# Side-chain variants of a minibinder against dihydrofolate reductase

The target was dihydrofolate reductase.

Target sequence: MSELNLIWAEDLNGWIGKDNTIPWHVSADMKHFKTKTTGHPIIMGRKTFTSLGNKPLPKRENIVLTNQNIDVEGVKVVHSLVAFKEYLKSNPDEYFVIGGATIYQQLLPMATKLTRTVINKQIVGDTKMPTIDYDRWHLVNYNNYEKDDQLICRFEEWELNV

Starting binder sequence: HKTPLEKLEELKEELKKEAENGEVSKEKQREYFQLLFMVFESGDQKDPETKKALKVIDEIWEIIEEVKRKQ

A model of the two together, with the target as the first chain:
Amino acid sequence: MSELNLIWAEDLNGWIGKDNTIPWHVSADMKHFKTKTTGHPIIMGRKTFTSLGNKPLPKRENIVLTNQNIDVEGVKVVHSLVAFKEYLKSNPDEYFVIGGATIYQQLLPMATKLTRTVINKQIVGDTKMPTIDYDRWHLVNYNNYEKDDQLICRFEEWELNV
Amino acid sequence: HKTPLEKLEELKEELKKEAENGEVSKEKQREYFQLLFMVFESGDQKDPETKKALKVIDEIWEIIEEVKRKQ
Repeated sequence: MSELNLIWAEDLNGWIGKDNTIPWHVSADMKHFKTKTTGHPIIMGRKTFTSLGNKPLPKRENIVLTNQNIDVEGVKVVHSLVAFKEYLKSNPDEYFVIGGATIYQQLLPMATKLTRTVINKQIVGDTKMPTIDYDRWHLVNYNNYEKDDQLICRFEEWELNV
Repeated sequence: HKTPLEKLEELKEELKKEAENGEVSKEKQREYFQLLFMVFESGDQKDPETKKALKVIDEIWEIIEEVKRKQ
């Protein structure tokens, strides 16, 4: 049975992006993202694919959920949520949802895992995660990353309550 | 044709010029993050060219942060 794991980073105010960019530079989170997603299929929207340079990330099956056509080698396009649900049923795996905000909102009802990074910064962004009712989730793991005795970010793993 | 390092060096010089006027364009910041992801996802960190690219990435971030600190 397929697992859907939403992976993202947010600041202390819940911002995940600004102007289709990441408004911080945290190498530890970039390494964490690569470590968590490598070897797994990743799901994204069209805007997120564009923000990555219209090229697939290596060592991962790249799936773009969009009603548009994309003809890029190494990218699978799925044109509807219905088609995506059928794909998940036919191809059991742990899938990582990497954004953007619209895709997180569409796929959150199907999610069973959350992989959240909380960046120890307060910025002004323009994009947030959809509201998550954390009473329905439980924290299964966390790790604070510090540098020079300063908290940089917290890596969290959550699972949906049964 | 251009390597990620060559693109980063060009971007650094372009952003230095913009920073002299107190701004960094959103388009250049997007290009920066695309290159950053490419280097982190594809690069071998022991490769000398990758190491130099990572150094330029840090230099560009300092330029961007300097401008934002003044805003």

All structures, and all gains, losses and neutral effects on binding, were computed rather than measured.

## Round 1: F37→L

Binder F37, in helix 2, lay against target M30 and L52. The F37→L variant showed essentially unchanged predicted binding, so the starting design remained the incumbent, the best design so far. Leucine reached both residues, although binder F33 lost contact with target T21. An aliphatic side chain apparently sufficed for this hydrophobic patch.

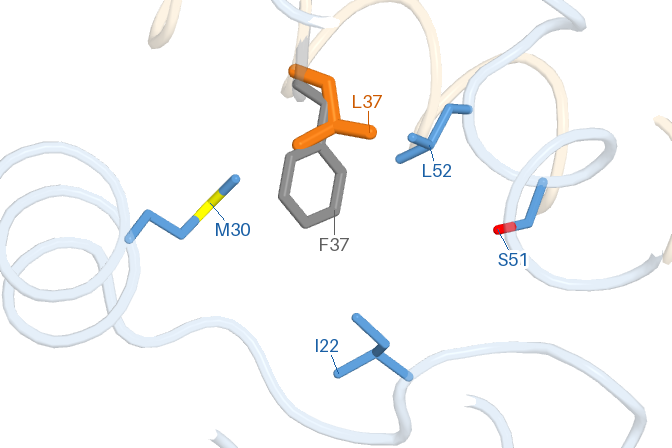
Binder F37→L, with the old side chain in gray, the new one in orange, and target I22, M30, S51 and L52 in blue. Each close-up shows one of several predicted models, with close polar atoms joined by dashes; the description keeps to bonds found in a majority of the models.

## Round 2: K26→R

Binder K26, in helix 2, rested against target D19 and formed a salt bridge with it. The binder carrying K26→R was predicted to match the incumbent, which stayed in place. Arginine touched D19 without the salt bridge, suggesting that the ion pair contributed little.

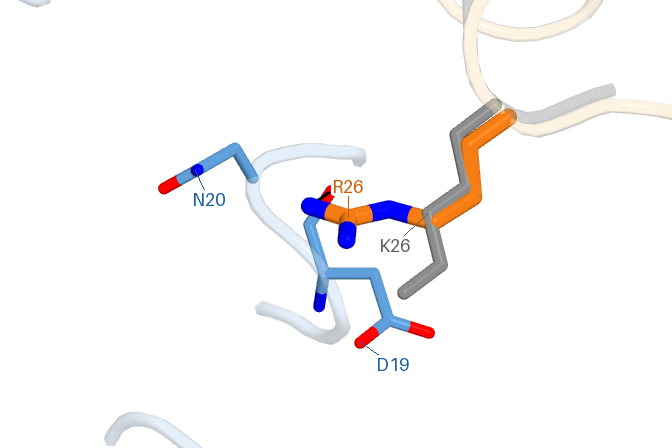
Binder K26→R beside target D19 and N20.

## Round 3: Y32→N

Binder Y32, in helix 2, only grazed target H25. With Y32→N, computed affinity was retained, and the change was set aside. Asparagine made no consistent target contact, and binder F33 lost its contact with target T21. Position 32 was probably too peripheral to matter much.

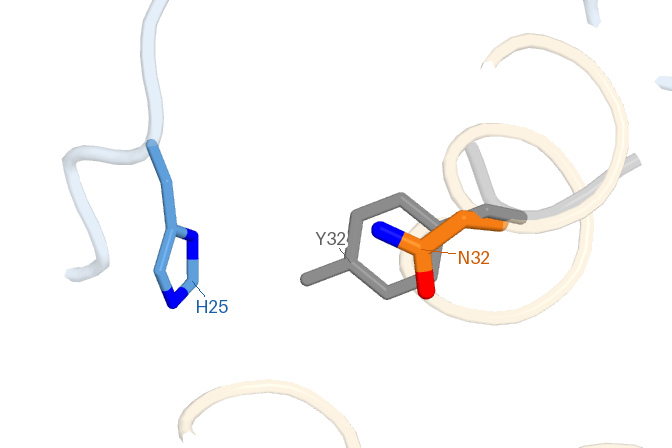
Binder Y32→N with target H25.

## Round 4: F33→H

Binder F33, in helix 2, covered target T21 and I22. The F33→H variant showed about the same modelled binding as the incumbent and was not kept. Histidine contacted only T21, so packing against I22 appeared dispensable in this setting.

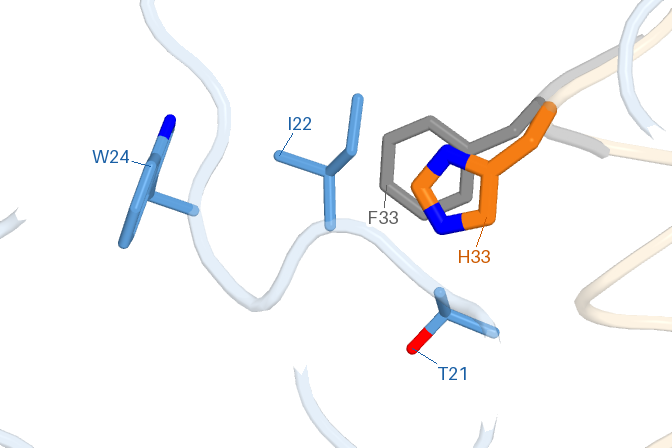
Binder F33→H near target T21, I22 and W24.

## Round 5: E41→D

Binder E41, in helix 2, formed a salt bridge with target R60 and met target K34 through both packing and a backbone hydrogen bond. The binder carrying E41→D was predicted to equal the incumbent and did not replace it. The shorter aspartate preserved both polar interactions but not the packing. Binder F37 also lost contact with target M30, and binder F40 its backbone hydrogen bond to K34. Keeping the negative charge may have made these losses tolerable.

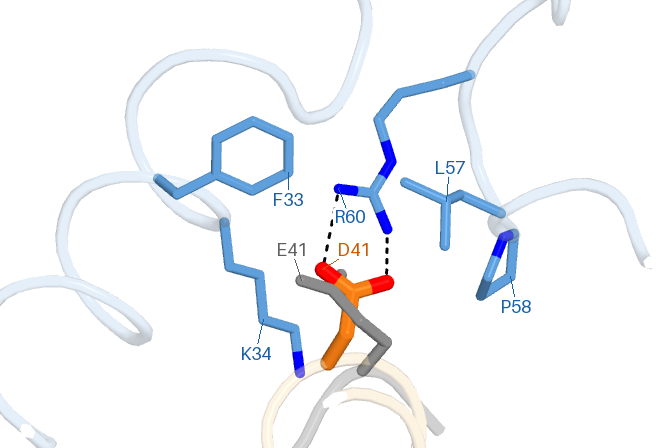
Binder E41→D with target F33, K34, L57, P58 and R60.

## Round 6: L36→P

Binder L36, in helix 2, sat against target H25 and M30. With L36→P, predicted affinity fell below that of the incumbent, and the change was discarded. The variant could not be placed reliably on the target. Proline lacks the amide hydrogen needed for helical hydrogen bonding and probably distorted the main binding helix.

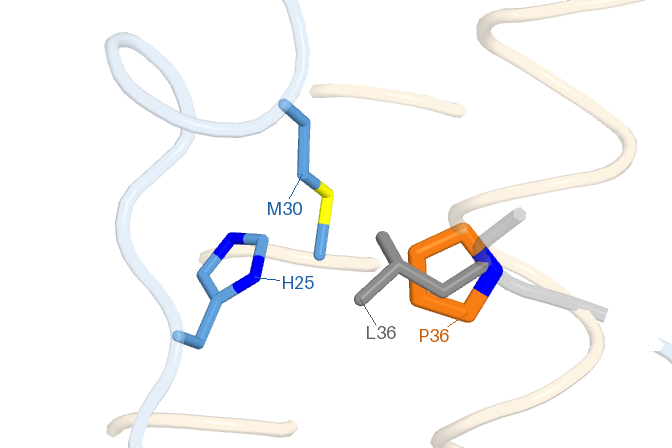
Binder L36→P with target H25 and M30.

## Round 7: F33→M

Methionine replaced binder F33, the helix 2 residue lying on target T21 and I22. The variant showed no clear shift in predicted binding, and the incumbent stood. Methionine touched only I22, whereas histidine had touched only T21. Neither contact alone, nor an aromatic ring, seemed essential here.

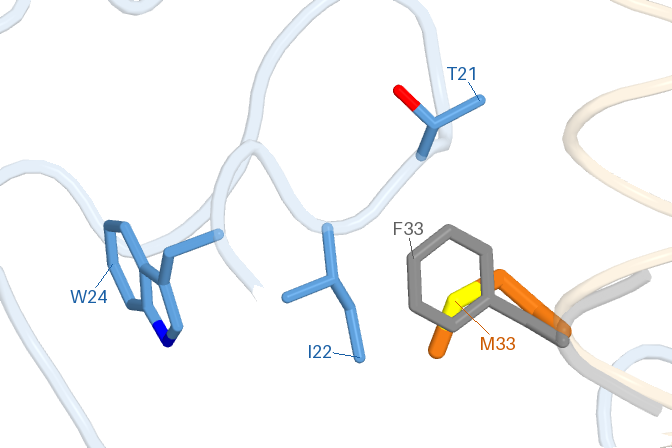
Binder F33→M near target T21, I22 and W24.

## Round 8: W61→S

Binder W61, in helix 3, leaned on target W24 and H25. The binder carrying W61→S matched the incumbent in computed binding and was not carried forward. Serine hydrogen-bonded to H25, while binder E65 gained a salt bridge with target K121 and binder F33 lost contact with target T21. The new polar interactions may have offset the lost packing.

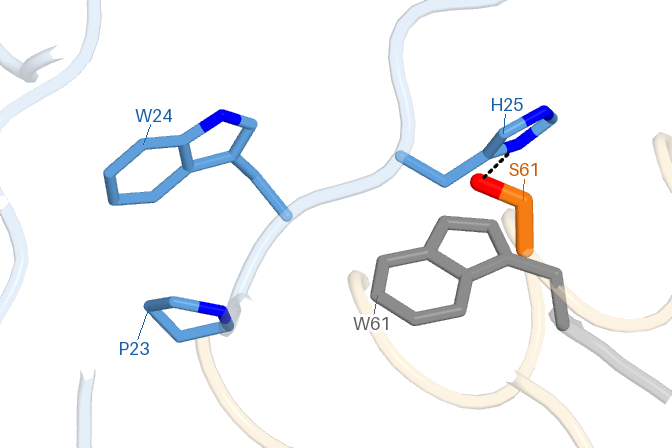
Binder W61→S beside target P23, W24 and H25.

## Round 9: F33→P

Proline replaced binder F33, which contacted target T21 and I22 from helix 2. Modelled affinity diminished, and the incumbent was kept. No dependable binding geometry emerged. Because histidine and methionine had been tolerated, disruption of the helix was a likelier cause than loss of the phenyl ring.

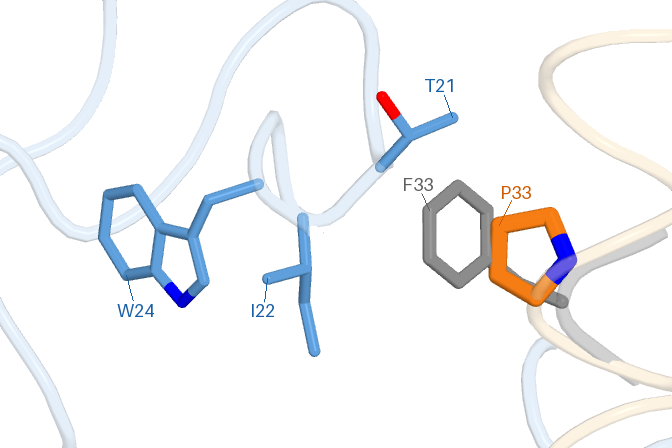
Binder F33→P with target T21, I22 and W24.

## Round 10: R30→H

Binder R30, in helix 2, hydrogen-bonded to the backbone of target D19 and lay along target T21. The R30→H variant showed roughly unchanged predicted binding and was set aside. Histidine kept the T21 contact without the hydrogen bond, implying that this bond to the target loop added little.

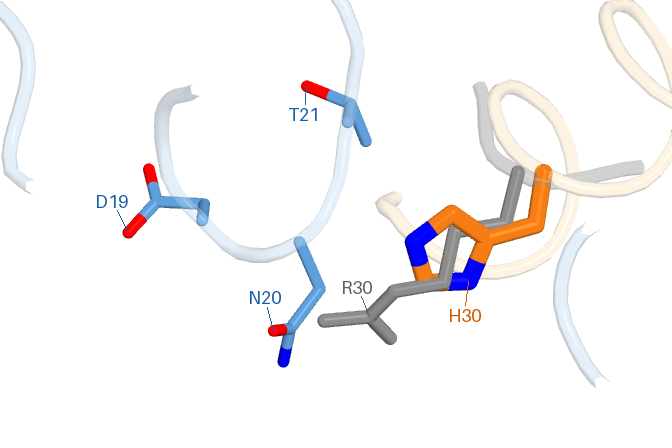
Binder R30→H near target D19, N20 and T21.

## Round 11: K26→N

Asparagine replaced binder K26, the helix 2 residue that touched and salt-bridged target D19. This binder was expected to bind about as well as the incumbent, which remained. Asparagine still touched D19, though the salt bridge was gone, as was the contact between binder F33 and target T21. As in round 2, the ion pair appeared optional.

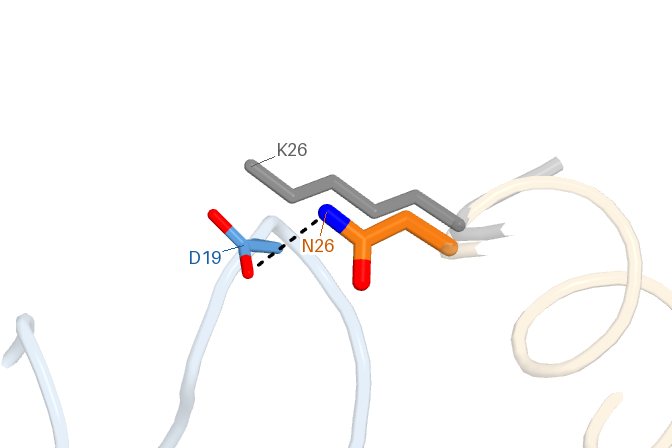
Binder K26→N beside target D19.

## Round 12: Y32→F

The change Y32→F removed the hydroxyl from a binder helix 2 residue that just brushed target H25. Computed affinity held at about the incumbent's level, and the change was not adopted. Phenylalanine had no persistent target contact, again consistent with a marginal role for this position.

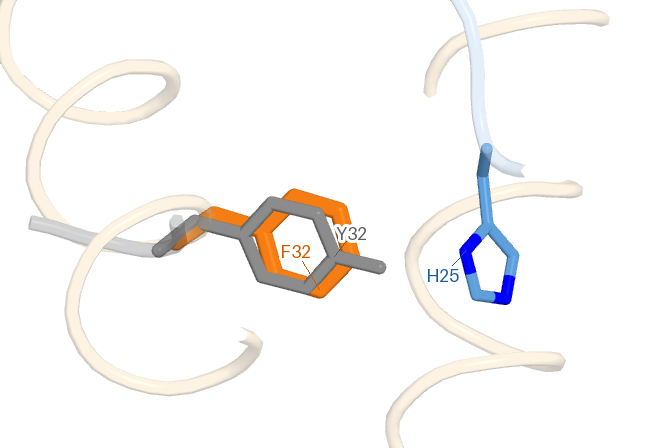
Binder Y32→F with target H25.

## Round 13: F37→N

Asparagine replaced binder F37, which rested on target M30 and L52 from helix 2. The variant showed poorer predicted binding and was dropped. Its position on the target was too uncertain to assign contacts. Given that leucine had been tolerated, the likely problem was a small polar amide facing a hydrophobic surface.

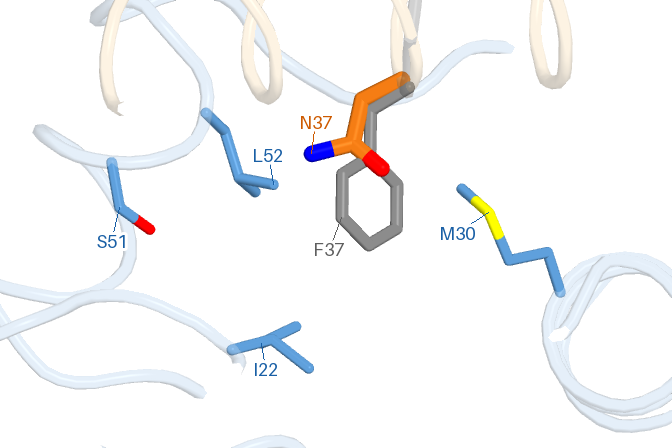
Binder F37→N with target I22, M30, S51 and L52.

## Round 14: Q34→N

Binder Q34, in helix 2, hydrogen-bonded to the backbone of target T50 and lay against target G53. The binder carrying Q34→N was predicted to underperform the incumbent and was not kept. No reliable model of the complex was obtained. Asparagine offers the same amide on a side chain one methylene shorter, so it may have failed to reach T50; its lower helix propensity could also have contributed.

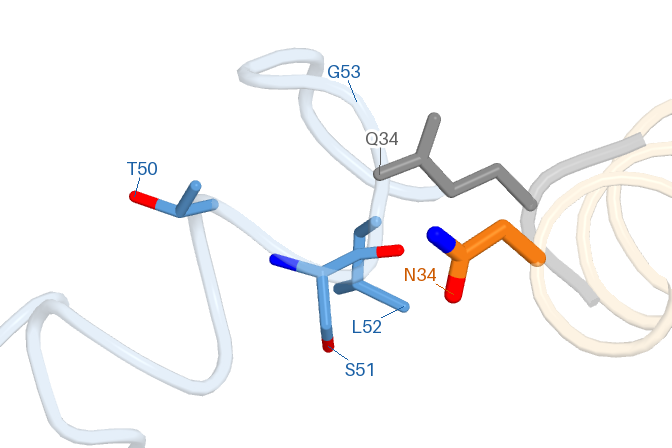
Binder Q34→N with target T50, S51, L52 and G53.

## Round 15: F40→Y

Binder F40, in helix 2, contacted target S27 and M30 and made a backbone hydrogen bond to target K34. With F40→Y, predicted affinity improved greatly, and the variant became the incumbent. Tyrosine preserved those interactions and also reached target H25 and K31, while binder E41 gained packing against target F33. The hydroxyl probably extended the side chain toward polar neighbours while leaving the ring on M30, although no new hydrogen bond was seen.

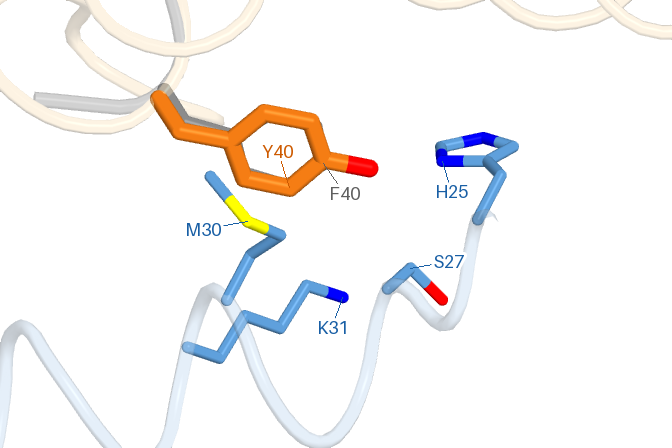
Binder F40→Y near target H25, S27, M30 and K31.

## Round 16: Q45→E

Binder Q45, in a loop, had no consistent contact with the target. The Q45→E variant, built on F40→Y, showed better modelled binding and became the incumbent. Glutamate made only a glancing contact with target K31, too little to explain the gain alone. Longer-range attraction between the new negative charge and this lysine was a plausible contributor.

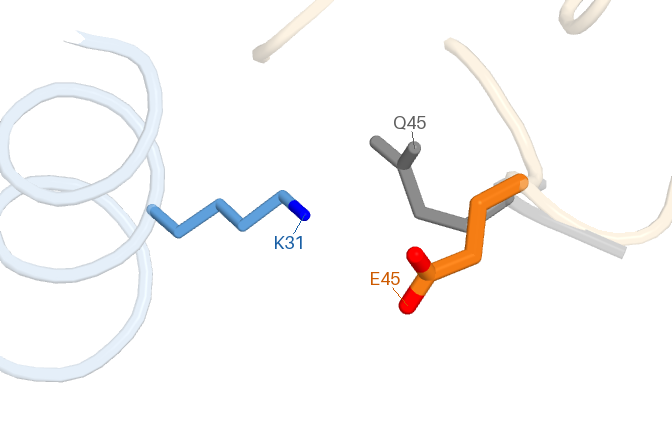
Binder Q45→E with target K31.

## Round 17: L36→K

In the incumbent, binder L36 in helix 2 rested against target M30. The binder carrying L36→K was predicted to outperform the incumbent by a wide margin and replaced it. Lysine gave up the M30 contact and hydrogen-bonded to target H25. Binder G43 gained a backbone hydrogen bond to target K34, while binder Y40 lost contact with H25. Position 36 apparently bordered the hydrophobic patch, where a long hydrogen-bond donor could be more useful than additional nonpolar packing.

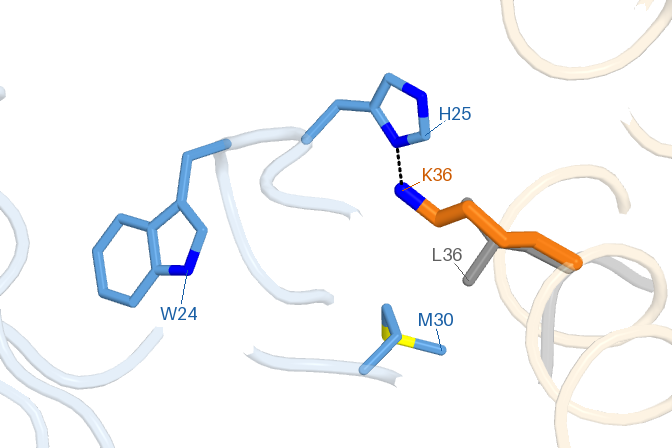
Binder L36→K near target W24, H25 and M30.

## The final design and what the target favored

The best design overall combined F40→Y, Q45→E and L36→K, and was predicted to bind far better than the starting design.

Final binder sequence: HKTPLEKLEELKEELKKEAENGEVSKEKQREYFQLKFMVYESGDEKDPETKKALKVIDEIWEIIEEVKRKQ

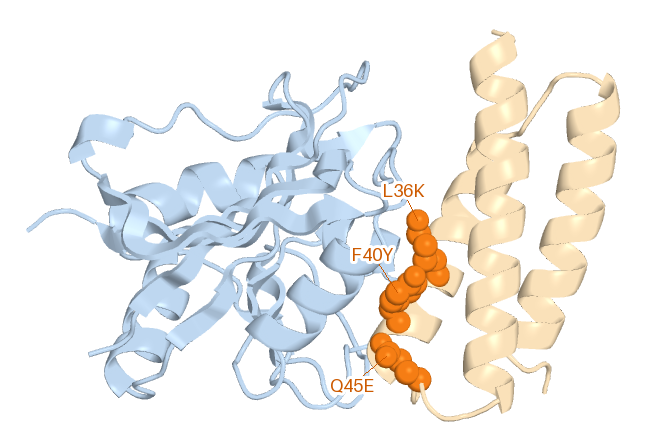
The final complex, with the target in pale blue, the binder in pale orange, and the changed side chains K36, Y40 and E45 as orange spheres.

The final interface was modelled with confidence and rested mainly on binder helix 2. At its centre, the predictions favored a hydrophobic residue at binder position 37, where phenylalanine contacted target M30, F33, L52 and L57; leucine had also served in the starting design. Around this core they favored glutamine at 34 to reach the target T50 backbone, lysine at 36 to hydrogen-bond with target H25, and tyrosine at 40 to span target S27, M30 and K31.

Acidic side chains suited the target's nearby basic residues in the models. Binder E41, for which aspartate had been an acceptable substitute, paired with target R60, and binder E45 formed a salt bridge with target K31 in the final complex. From helix 3, binder D58 hydrogen-bonded to target H25, although this position was never varied, and binder W61 lay against target P23, W24 and H25.

Binder positions 26, 30, 32 and 61 tolerated the changes tried, and position 33 accepted histidine or methionine. The predictions disfavored proline within helix 2, a small polar residue at 37 and a shortened amide at 34. Overall, they favored an intact helix with a hydrophobic centre, flanked by polar side chains long enough to reach their partners.